User: The target is an actinomycete toxin of the RelE/ParE family, part of a type II toxin-antitoxin system. Its sequence: MSDAWTWHFNPDFDHVAAGLPLEVVSEVERLAEQLAVLGDTAAAAGRGSSHGDGLRTLDIFGGRGFFVYIAMDRMRMIFIVRVVWPH

The binder is an antibody Fv, starting as: VH: QVQLVQSGAEVKKPGASVKVSCKASGYTFDYQTINWMRQAPGQGLEWMGWIIIRFGVPKYADKFQGRVTFTLDTSISTAYMELSRLRSDDTAVYYCAREEYGYGGPISYWGQGTLVTVSS VL: DVVMTQSPLSLPVTLGQPASISCRSSQSLLSKGRHNLLHWYLQKPGQSPQLLIYKGSYRASGVPDRFSGSGSGTDFTLKISRVEAEDVGVYYCMQALQLRPTFGQGTKLEIK

Computed backbone of the complex, before any changes:
């Protein structure tokens, strides 16, 4: 029974990341692990809407792309819900 | 090319503090971590913790919690490690380093090391 | 914490002969079903560690192909097909699970 946060593609890897370049996927995974290590401060790491929908965004590769996540405090889970790579 | 250049060797007495600087060159001062390791003479490598540059959030290995502080000065691309209440068994070479190669990647770029000697 | 155990701790080798170093972890290092989070370093005398092999088997840039890594899960091996004088130093494995790395004790490779 771990206190550690975990991260997951939601609904799954194929829906979120299939067809993306391997280095893009690897960068998203790297940052997801950082968010999990941040734990209860993970929501503050990203930028989000003032409307309180819980969705947060982190840039990748200096803003050339980004991903959207939600930090679920009670579950201790980070869900990666969308990756945008317009290249 | 990423380079990490550390401050020079230091000699300290027990009970004092030391602050080691680590200046990064190149465009790496964003999402990367700066890891801190040490190596006592003739001994193996020991991880002390990291700081996530963009977020300014440190994490410390349990052994060093309460004695070590990691800070950043982003205006000069420099990370700092301060270790307090020094003991003779803190004598070591201290390294800053950062990762590469994506998820779970290795600590690839190492500074040159800073010898800290603690003696009475 | 994940404990990393290297063997042998001392490895005298004749120039030109193969060498093999073992690293065993107390937990599986296979993450997300596809990533072995185990890395190999060489620390030459008086130098910082340098990366040799990452994620079990990938050679870092500039590393000669006489170095190879294999293994998965808990058991990993670094092999040098033909040892050269420049290979002298201490070899470390390191695991990177959950961003809490730990190192093996080191293997000192010497030319006999």
């Amino acid at each position: 029974m771990s206190d550690a946060w975990t991260w997951h593609f939601n609904p799954d890897f194929d829906h979120v990341a299939a067809g993306l370049p391997l280095e893009v996927v690897s960068e998203v995974e790297r940052l997801a692990e950082q968010l999990a290590v941040l734990g209860d401060t993970a929501a503050a790491a990203g930028r989000g809407s003032s409307h309180g929908d819980g969705l947060r965004t982190l840039d990748i590769f200096g803003g050339r792309g980004f991903f959207v996540y939600i930090a679920m405090d009670r579950m201790r889970m980070i869900f990666i819900v969308r990756v945008v790579w317009p290249h | 090319q990423v380079q990490l250049v550390q401050s020079g060797a230091e000699v300290k007495k027990p009970g004092a503090s030391v602050k080691v600087s680590c200046k990064a060159s190149g465009y790496t001062f964003d999402y990367q971590t700066i890891n801190w390791m040490r190596q006592a003479p003739g001994q193996g490598l020991e991880w002390m913790g990291w700081i996530i540059i963009r977020f300014g959030v440190p994490k410390y290995a349990d052994k060093f919690q309460g004695r070590v502080t990691f800070t950043l000065d982003t205006s000069i691309s420099t990370a700092y490690m301060e270790l307090s209440r020094l003991r003779s068994d803190d004598t070591a070479v201290y390294y800053c380093a950062r990762e590469e190669y994506g998820y779970g990647g290795p600590i690839s770029y190492w500074g040159q090391g800073t010898l800290v000697t603690v003696s009475s | 914490d994940v404990v990393m155990t290297q063997s042998p701790l001392s490895l005298p080798v004749t120039l030109g002969q193969p060498a093999s170093i073992s690293c065993r972890s107390s937990q599986s290092l296979l993450s997300k079903g596809r990533h072995n989070l185990l890395h190999w370093y060489l620390q030459k005398p008086g130098q910082s560690p340098q990366l040799l092999i990452y994620k079990g088997s990938y050679r870092a840039s500039g590393v000669p192909d006489r170095f190879s890594g294999s293994g998965s899960g808990t058991d990993f091996t670094l092999k040098i097909s033909r040892v050269e004088a420049e290979d002298v130093g201490v070899y470390y494995c390191m695991q990177a699970l959950q961003l809490r790395p730990t190192f093996g004790q080191g293997t000192k490779l010497e030319i006999k």

What is the site like?

Advisor: It is mostly helical, with neighbouring strands and a loop, and it mixes acidic side chains with an arginine and hydrophobic patches. All structures and binding effects here come from computation, not measurement. HC and LC mark the binder's heavy and light chains, each numbered sequentially rather than by an antibody scheme. Each design is compared with the parent, the best one so far.

User: The first design combines HC Y101E, LC H35F and LC L37R. HC Y101 grazes target S26, LC H35 hydrogen-bonds to target E29, and LC L37 has no stable contact. True or false: this design and the parent are predicted to bind about equally?

Advisor: False; it is predicted to bind far worse, so the parent stays. No reliable bound structure emerges. Losing the hydrogen bond to target E29 may matter, but this design cannot separate the three substitutions.

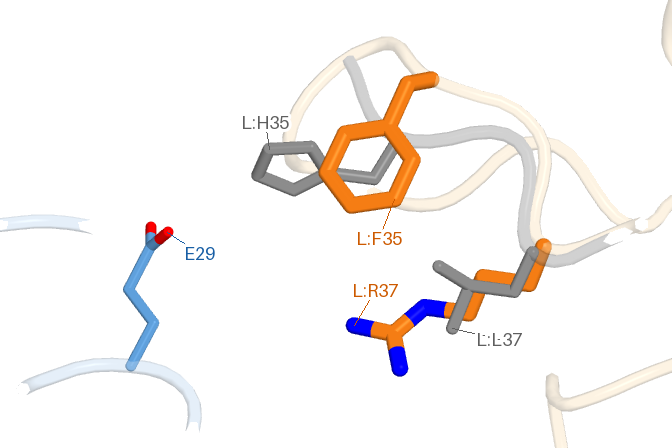
LC L37R and LC H35F are overlaid on the parent's pose near target E29, with old side chains gray, new ones orange and target residues blue. The close-ups each come from a single predicted structure, whose polar contacts are dashed; the text counts only contacts that most of the models share.

User: What does LC H35F alone, replacing that hydrogen-bonding histidine, do to affinity?

Advisor: It lowers predicted affinity sharply and is dropped. Again the binder cannot be placed with confidence. Phenylalanine cannot hydrogen-bond through its side chain, and the starting interface probably depends on that link to target E29.

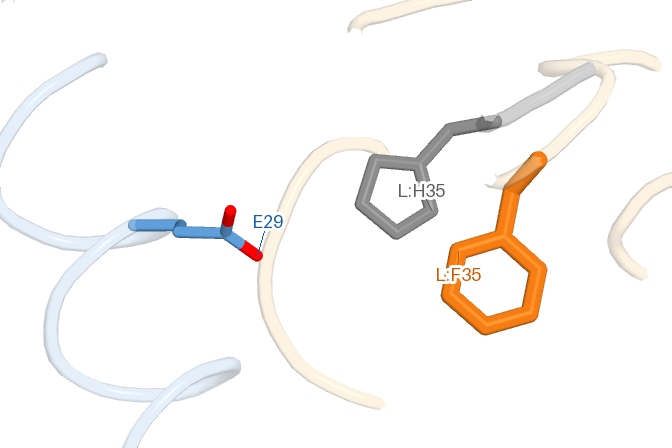
LC H35F is overlaid on the parent's pose beside target E29.

User: Tell me what HC Y101E, LC L30V and LC L37R together do to affinity. The tyrosine brushes target S26, and neither leucine has a steady contact.

Advisor: They raise predicted affinity, and this design becomes the parent. The binder shifts, and LC R37 forms salt bridges with target E29 and E33. HC E101 rests against target F61 and E27, despite the latter's like charge, while LC V30 makes no steady contact.

LC S31 and the backbone of LC G33 also gain hydrogen bonds to target E29, and LC R34 pairs with target D14. HC Y103 loses its hydrogen bonds to target S26 and its contact with target W7. A positive charge beside two glutamates is a plausible source of the gain, but the credit belongs to the set.

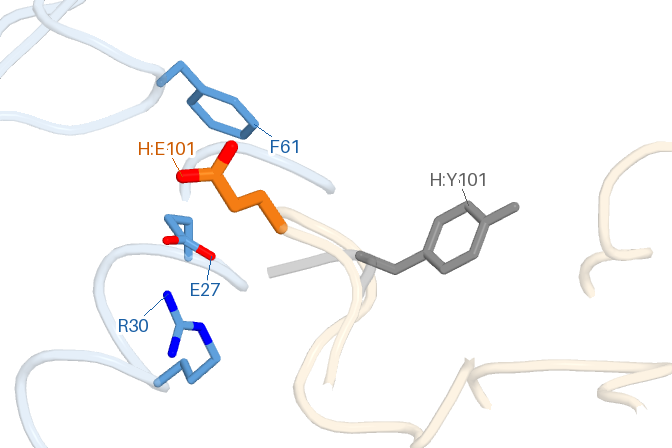
HC Y101E is shown with target E27, R30 and F61, the old binder overlaid on the new pose.

User: The backbone of HC G102 now hydrogen-bonds to target E27. Is HC G102Q neutral for binding?

Advisor: No, it is predicted to be detrimental, so glycine stays. The hydrogen bond disappears and the glutamine only skims target E23, though LC K32 gains contact with target F9 and LC H35 with target E29. The loop may need glycine's small size or flexibility to bring its backbone close.

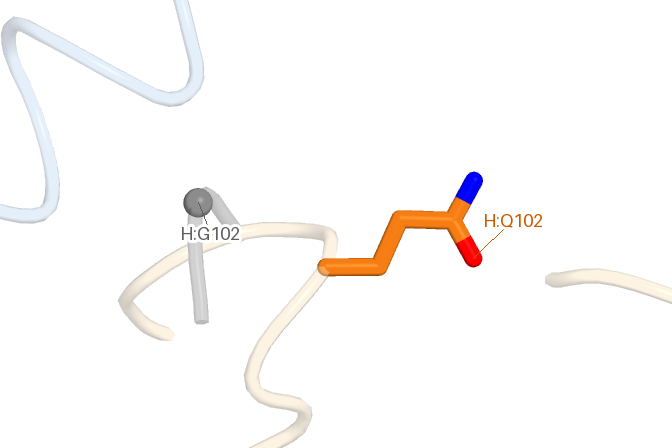
HC G102Q is shown with the old binder overlaid on the new pose.

User: HC E101 lies against target E27 and F61, LC R34 touches target F13 and pairs with D14, and LC L99 has no stable contact. What happens to affinity with HC E101Q, LC R34L and LC L99Q?

Advisor: Predicted affinity falls, and the parent stands. LC L34 keeps target F13 but loses the salt bridge, and HC Q101 has no lasting contact. LC Q99 meets target E33 and hydrogen-bonds to its backbone. The losses seem to outweigh both that new bond and the removal of a like-charge pair.

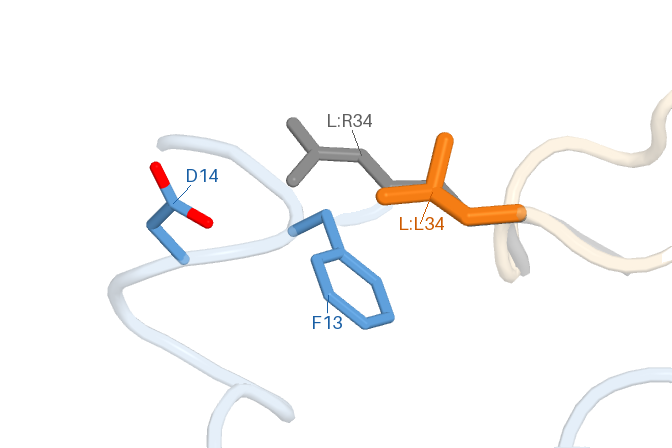
LC R34L is shown with target F13 and D14.

User: HC F55 sits against target L38 and A45, and HC G102 has its backbone bond to target E27. True or false: a design with HC F55V and HC G102H is expected to bind about as well as the parent?

Advisor: False; computed binding is far worse, and neither is kept. There is no dependable pose to inspect. Valine may be too short for the hydrophobic patch, and histidine may crowd the loop.

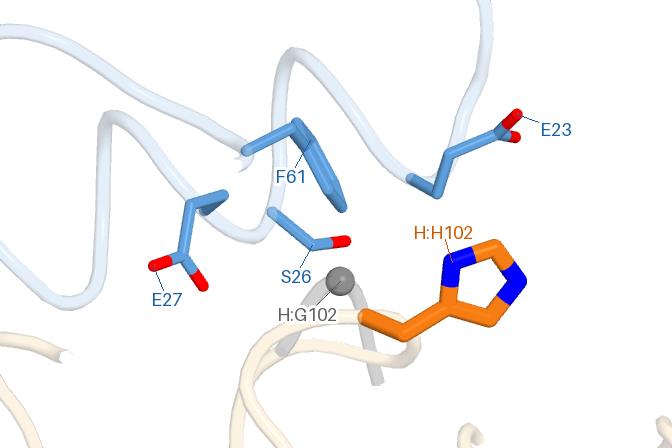
HC G102H is overlaid on the parent's pose among target E23, S26, E27 and F61.

User: LC S31 hydrogen-bonds to target E29. LC K32 lies against target W7, bonds to its backbone, and uses its own backbone to reach target E29. LC R37 bridges target E29 and E33. What do LC S31L, LC K32R and LC R37K do to affinity?

Advisor: They lower predicted affinity greatly and are discarded. No trustworthy pose results. Both positive charges survive, so charge alone appears insufficient. The serine hydroxyl or the exact shape of either basic side chain could matter.

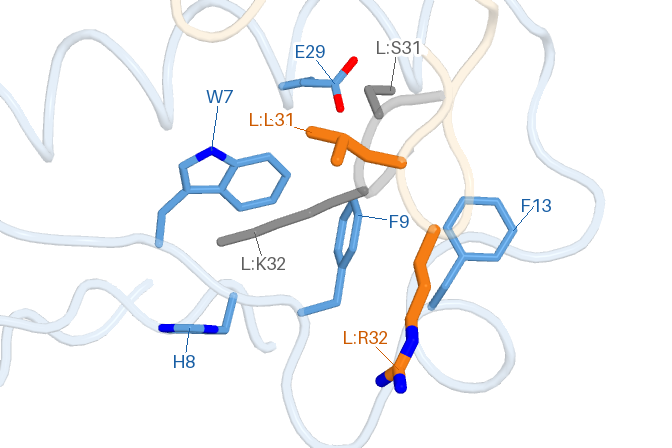
LC K32R and LC S31L are overlaid on the parent's pose near target W7, H8, F9, F13 and E29.

User: HC Y31 touches target L31 and L58, and its backbone bonds to target R30. HC R54 grazes target A45, and LC R34 engages target F13 and D14. Tell me what HC Y31D, HC R54K and LC R34Y do to affinity.

Advisor: They lower modelled affinity, so the parent is unchanged. HC D31 keeps the backbone bond but loses the hydrophobic contacts and sits near the negative target E27. LC Y34 retains target F13 without the salt bridge, and HC K54 brushes target L58. New contacts from HC W50 to target Q34 and LC K32 to target F9 apparently cannot offset those losses and the likely repulsion.

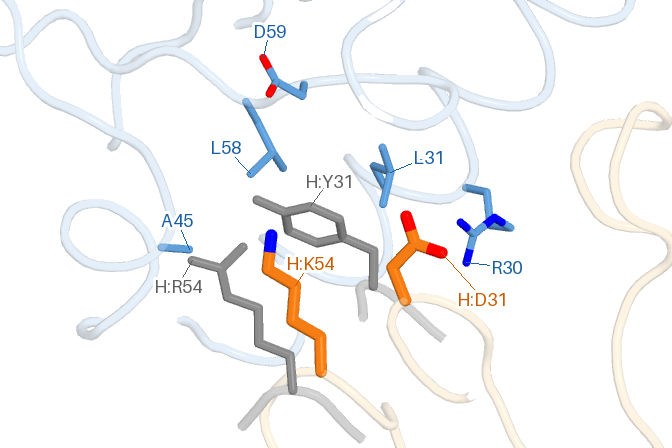
HC Y31D and HC R54K are shown with target R30, L31, A45, L58 and D59.

User: In the current parent, LC H35 rests against target L22 and V25. Is LC H35F neutral here?

Advisor: No, it is predicted to be beneficial, and it joins the parent. The phenylalanine keeps those contacts and adds target S26 and E29. In the starting design, this substitution removes a hydrogen bond to target E29. Here other residues satisfy that glutamate and LC position 35 faces hydrophobic neighbours, which probably explains the reversal.

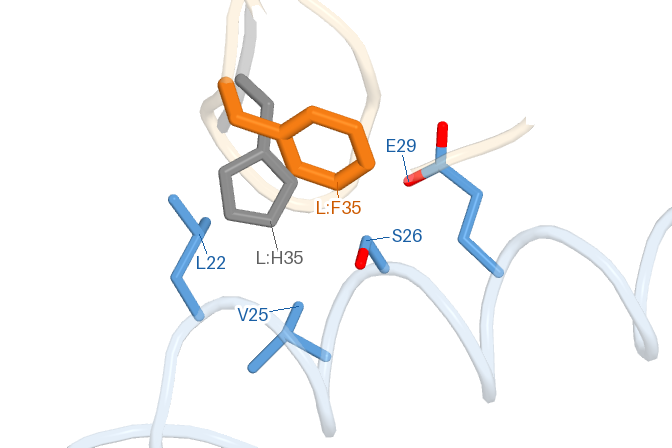
LC H35F is shown with target L22, V25, S26 and E29.

User: Neither HC P106 nor LC A96 steadily touches the target. What happens to affinity when HC P106A and LC A96S are introduced?

Advisor: Predicted affinity rises, and both are carried forward. Neither new residue makes a stable contact. Elsewhere, HC E101 gains a hydrogen bond to the backbone of target F61, while LC K55 loses contact with target L22. The loops may settle differently, but the contacts do not clearly explain the gain.

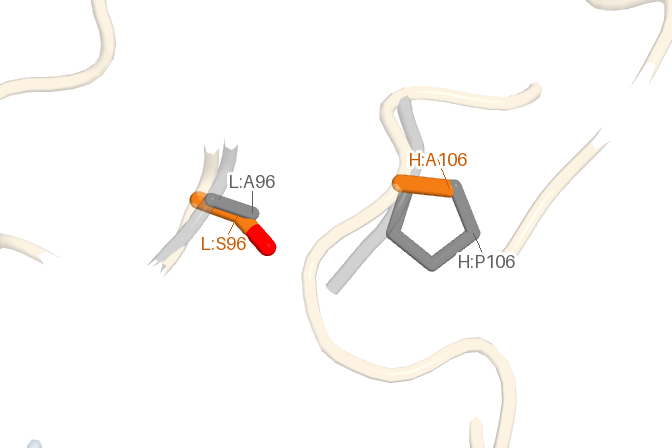
HC P106A and LC A96S are shown, with no target residue near enough to draw.

User: HC F29 and HC Y103 have no steady contacts now, while LC R37 pairs with target E29 and E33. True or false: HC F29Y, HC Y103G and LC R37L leave predicted binding about the same?

Advisor: False; it is predicted to be far worse, and the parent stays. LC L37 only brushes target E29, LC F35 loses that residue too, and the new HC residues still lack stable contacts. HC W50 gains contact with target V37, HC E99 with target R30, and the LC K32 backbone with target E29. The lost salt bridges are the likeliest cause, though the HC substitutions could contribute.

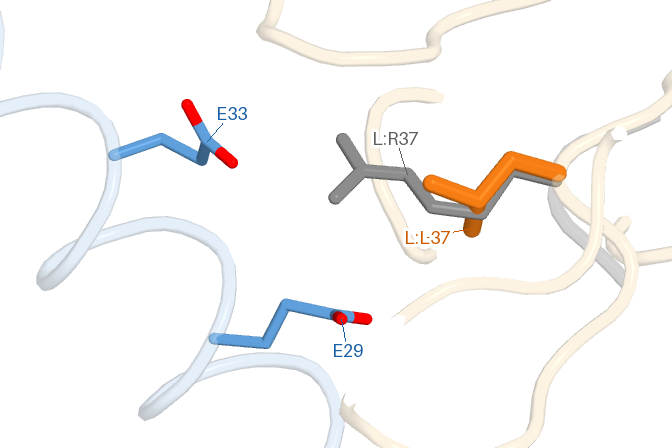
LC R37L is shown with target E29 and E33.

User: HC Y31 touches target L31 and makes a backbone hydrogen bond to target R30. The LC G33 backbone bonds to target E29. What do HC Y31I and LC G33R do to affinity?

Advisor: They cut computed affinity steeply and are not kept. The bound arrangement is uncertain. Branched isoleucine may fit poorly in place of the flat ring, or arginine may distort a turn that needs glycine.

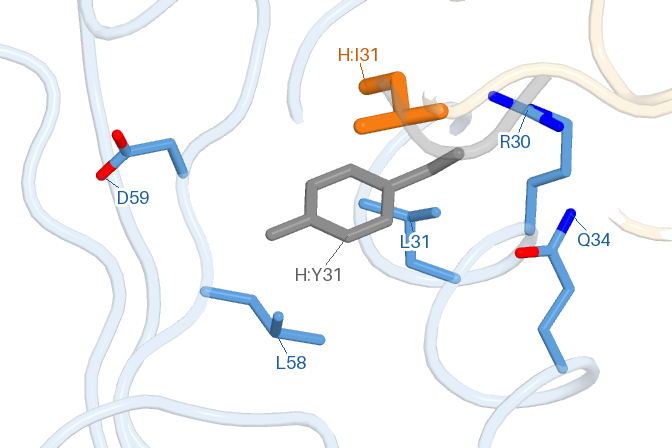
HC Y31I is overlaid on the parent's pose near target R30, L31, Q34, L58 and D59.

User: Tell me what LC R37L alone does to affinity, replacing the arginine paired with target E29 and E33.

Advisor: It lowers predicted affinity greatly, so arginine stays. The binder shifts, the leucine scarcely reaches target E29, and LC F35 loses its contact there. With the substitution isolated, the likely reading is that the salt bridges both attract the target and hold neighbouring residues in place.

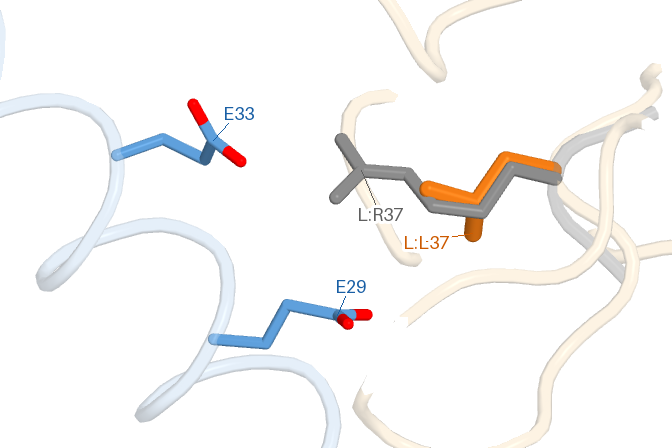
The single substitution LC R37L is shown beside target E29 and E33.

User: Is HC G102E neutral, at the glycine whose backbone bonds to target E27?

Advisor: No, it is predicted to be severely detrimental and is dropped. No reliable pose remains. As with glutamine and perhaps histidine, a bulky side chain seems hard to accommodate, and this one may also be repelled by target E23 and E27.

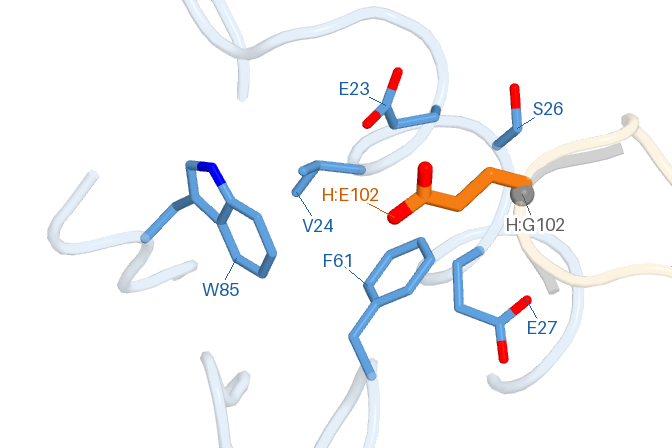
HC G102E is overlaid on the parent's pose among target E23, V24, S26, E27, F61 and W85.

User: HC R54 lightly touches target A45 and L58. What happens to affinity with HC R54I?

Advisor: Predicted affinity falls a long way, and the parent is retained. The binder has no well-defined placement, and such light contacts do not explain so large a loss. Arginine may offer longer-range attraction to this acidic target, or isoleucine may disturb the loop.

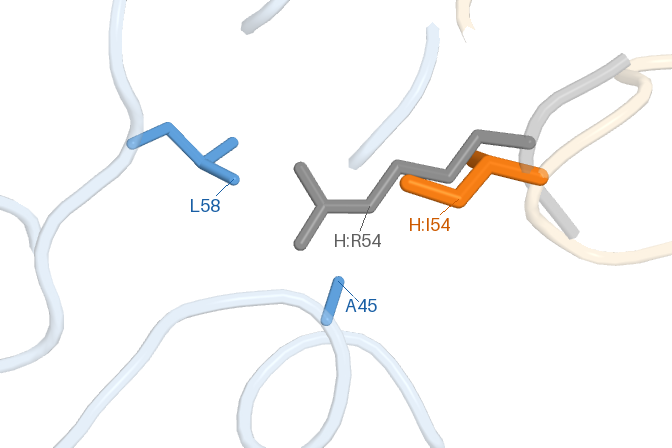
HC R54I is overlaid on the parent's pose near target A45 and L58.

User: Which design is best overall?

Advisor: The one carrying HC Y101E and P106A with LC L30V, H35F, L37R and A96S. It is predicted to bind far better than the start, with a confidently modelled interface. Its sequence: VH: QVQLVQSGAEVKKPGASVKVSCKASGYTFDYQTINWMRQAPGQGLEWMGWIIIRFGVPKYADKFQGRVTFTLDTSISTAYMELSRLRSDDTAVYYCAREEEGYGGAISYWGQGTLVTVSS VL: DVVMTQSPLSLPVTLGQPASISCRSSQSLVSKGRFNRLHWYLQKPGQSPQLLIYKGSYRASGVPDRFSGSGSGTDFTLKISRVEAEDVGVYYCMQSLQLRPTFGQGTKLEIK

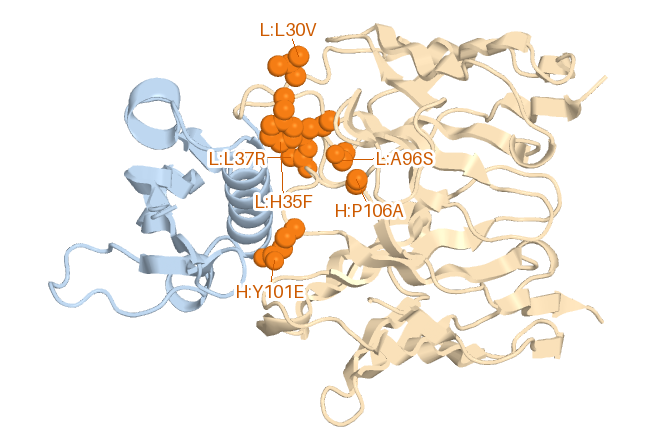
The final complex is shown with the target pale blue, the binder pale orange and side chains that differ from the start as orange spheres.

User: So what does this target want from a binder?

Advisor: The predictions favor arginine at LC 37, bridging target E29 and E33, with LC S31 and the LC G33 backbone also bonding to target E29. Nearby, LC K32 holds target W7, and LC R34 supplies both contact with target F13 and a charge for target D14. Phenylalanine is favored at LC 35 beside target L22, but apparently only once target E29 has these other partners.

On the HC side, they favor glycine at 102 against target E27, glutamate at 99 for target R30, and keeping arginine at 54. HC E101 meets target F61, and the aromatic HC Y31 and HC F55 cover target L31, L38 and A45, though these three positions are only varied in combinations.

The predictions argue against bulky or acidic side chains at HC 102, replacing the interface arginines with hydrophobic residues, and taking a polar partner from target E29 without supplying another.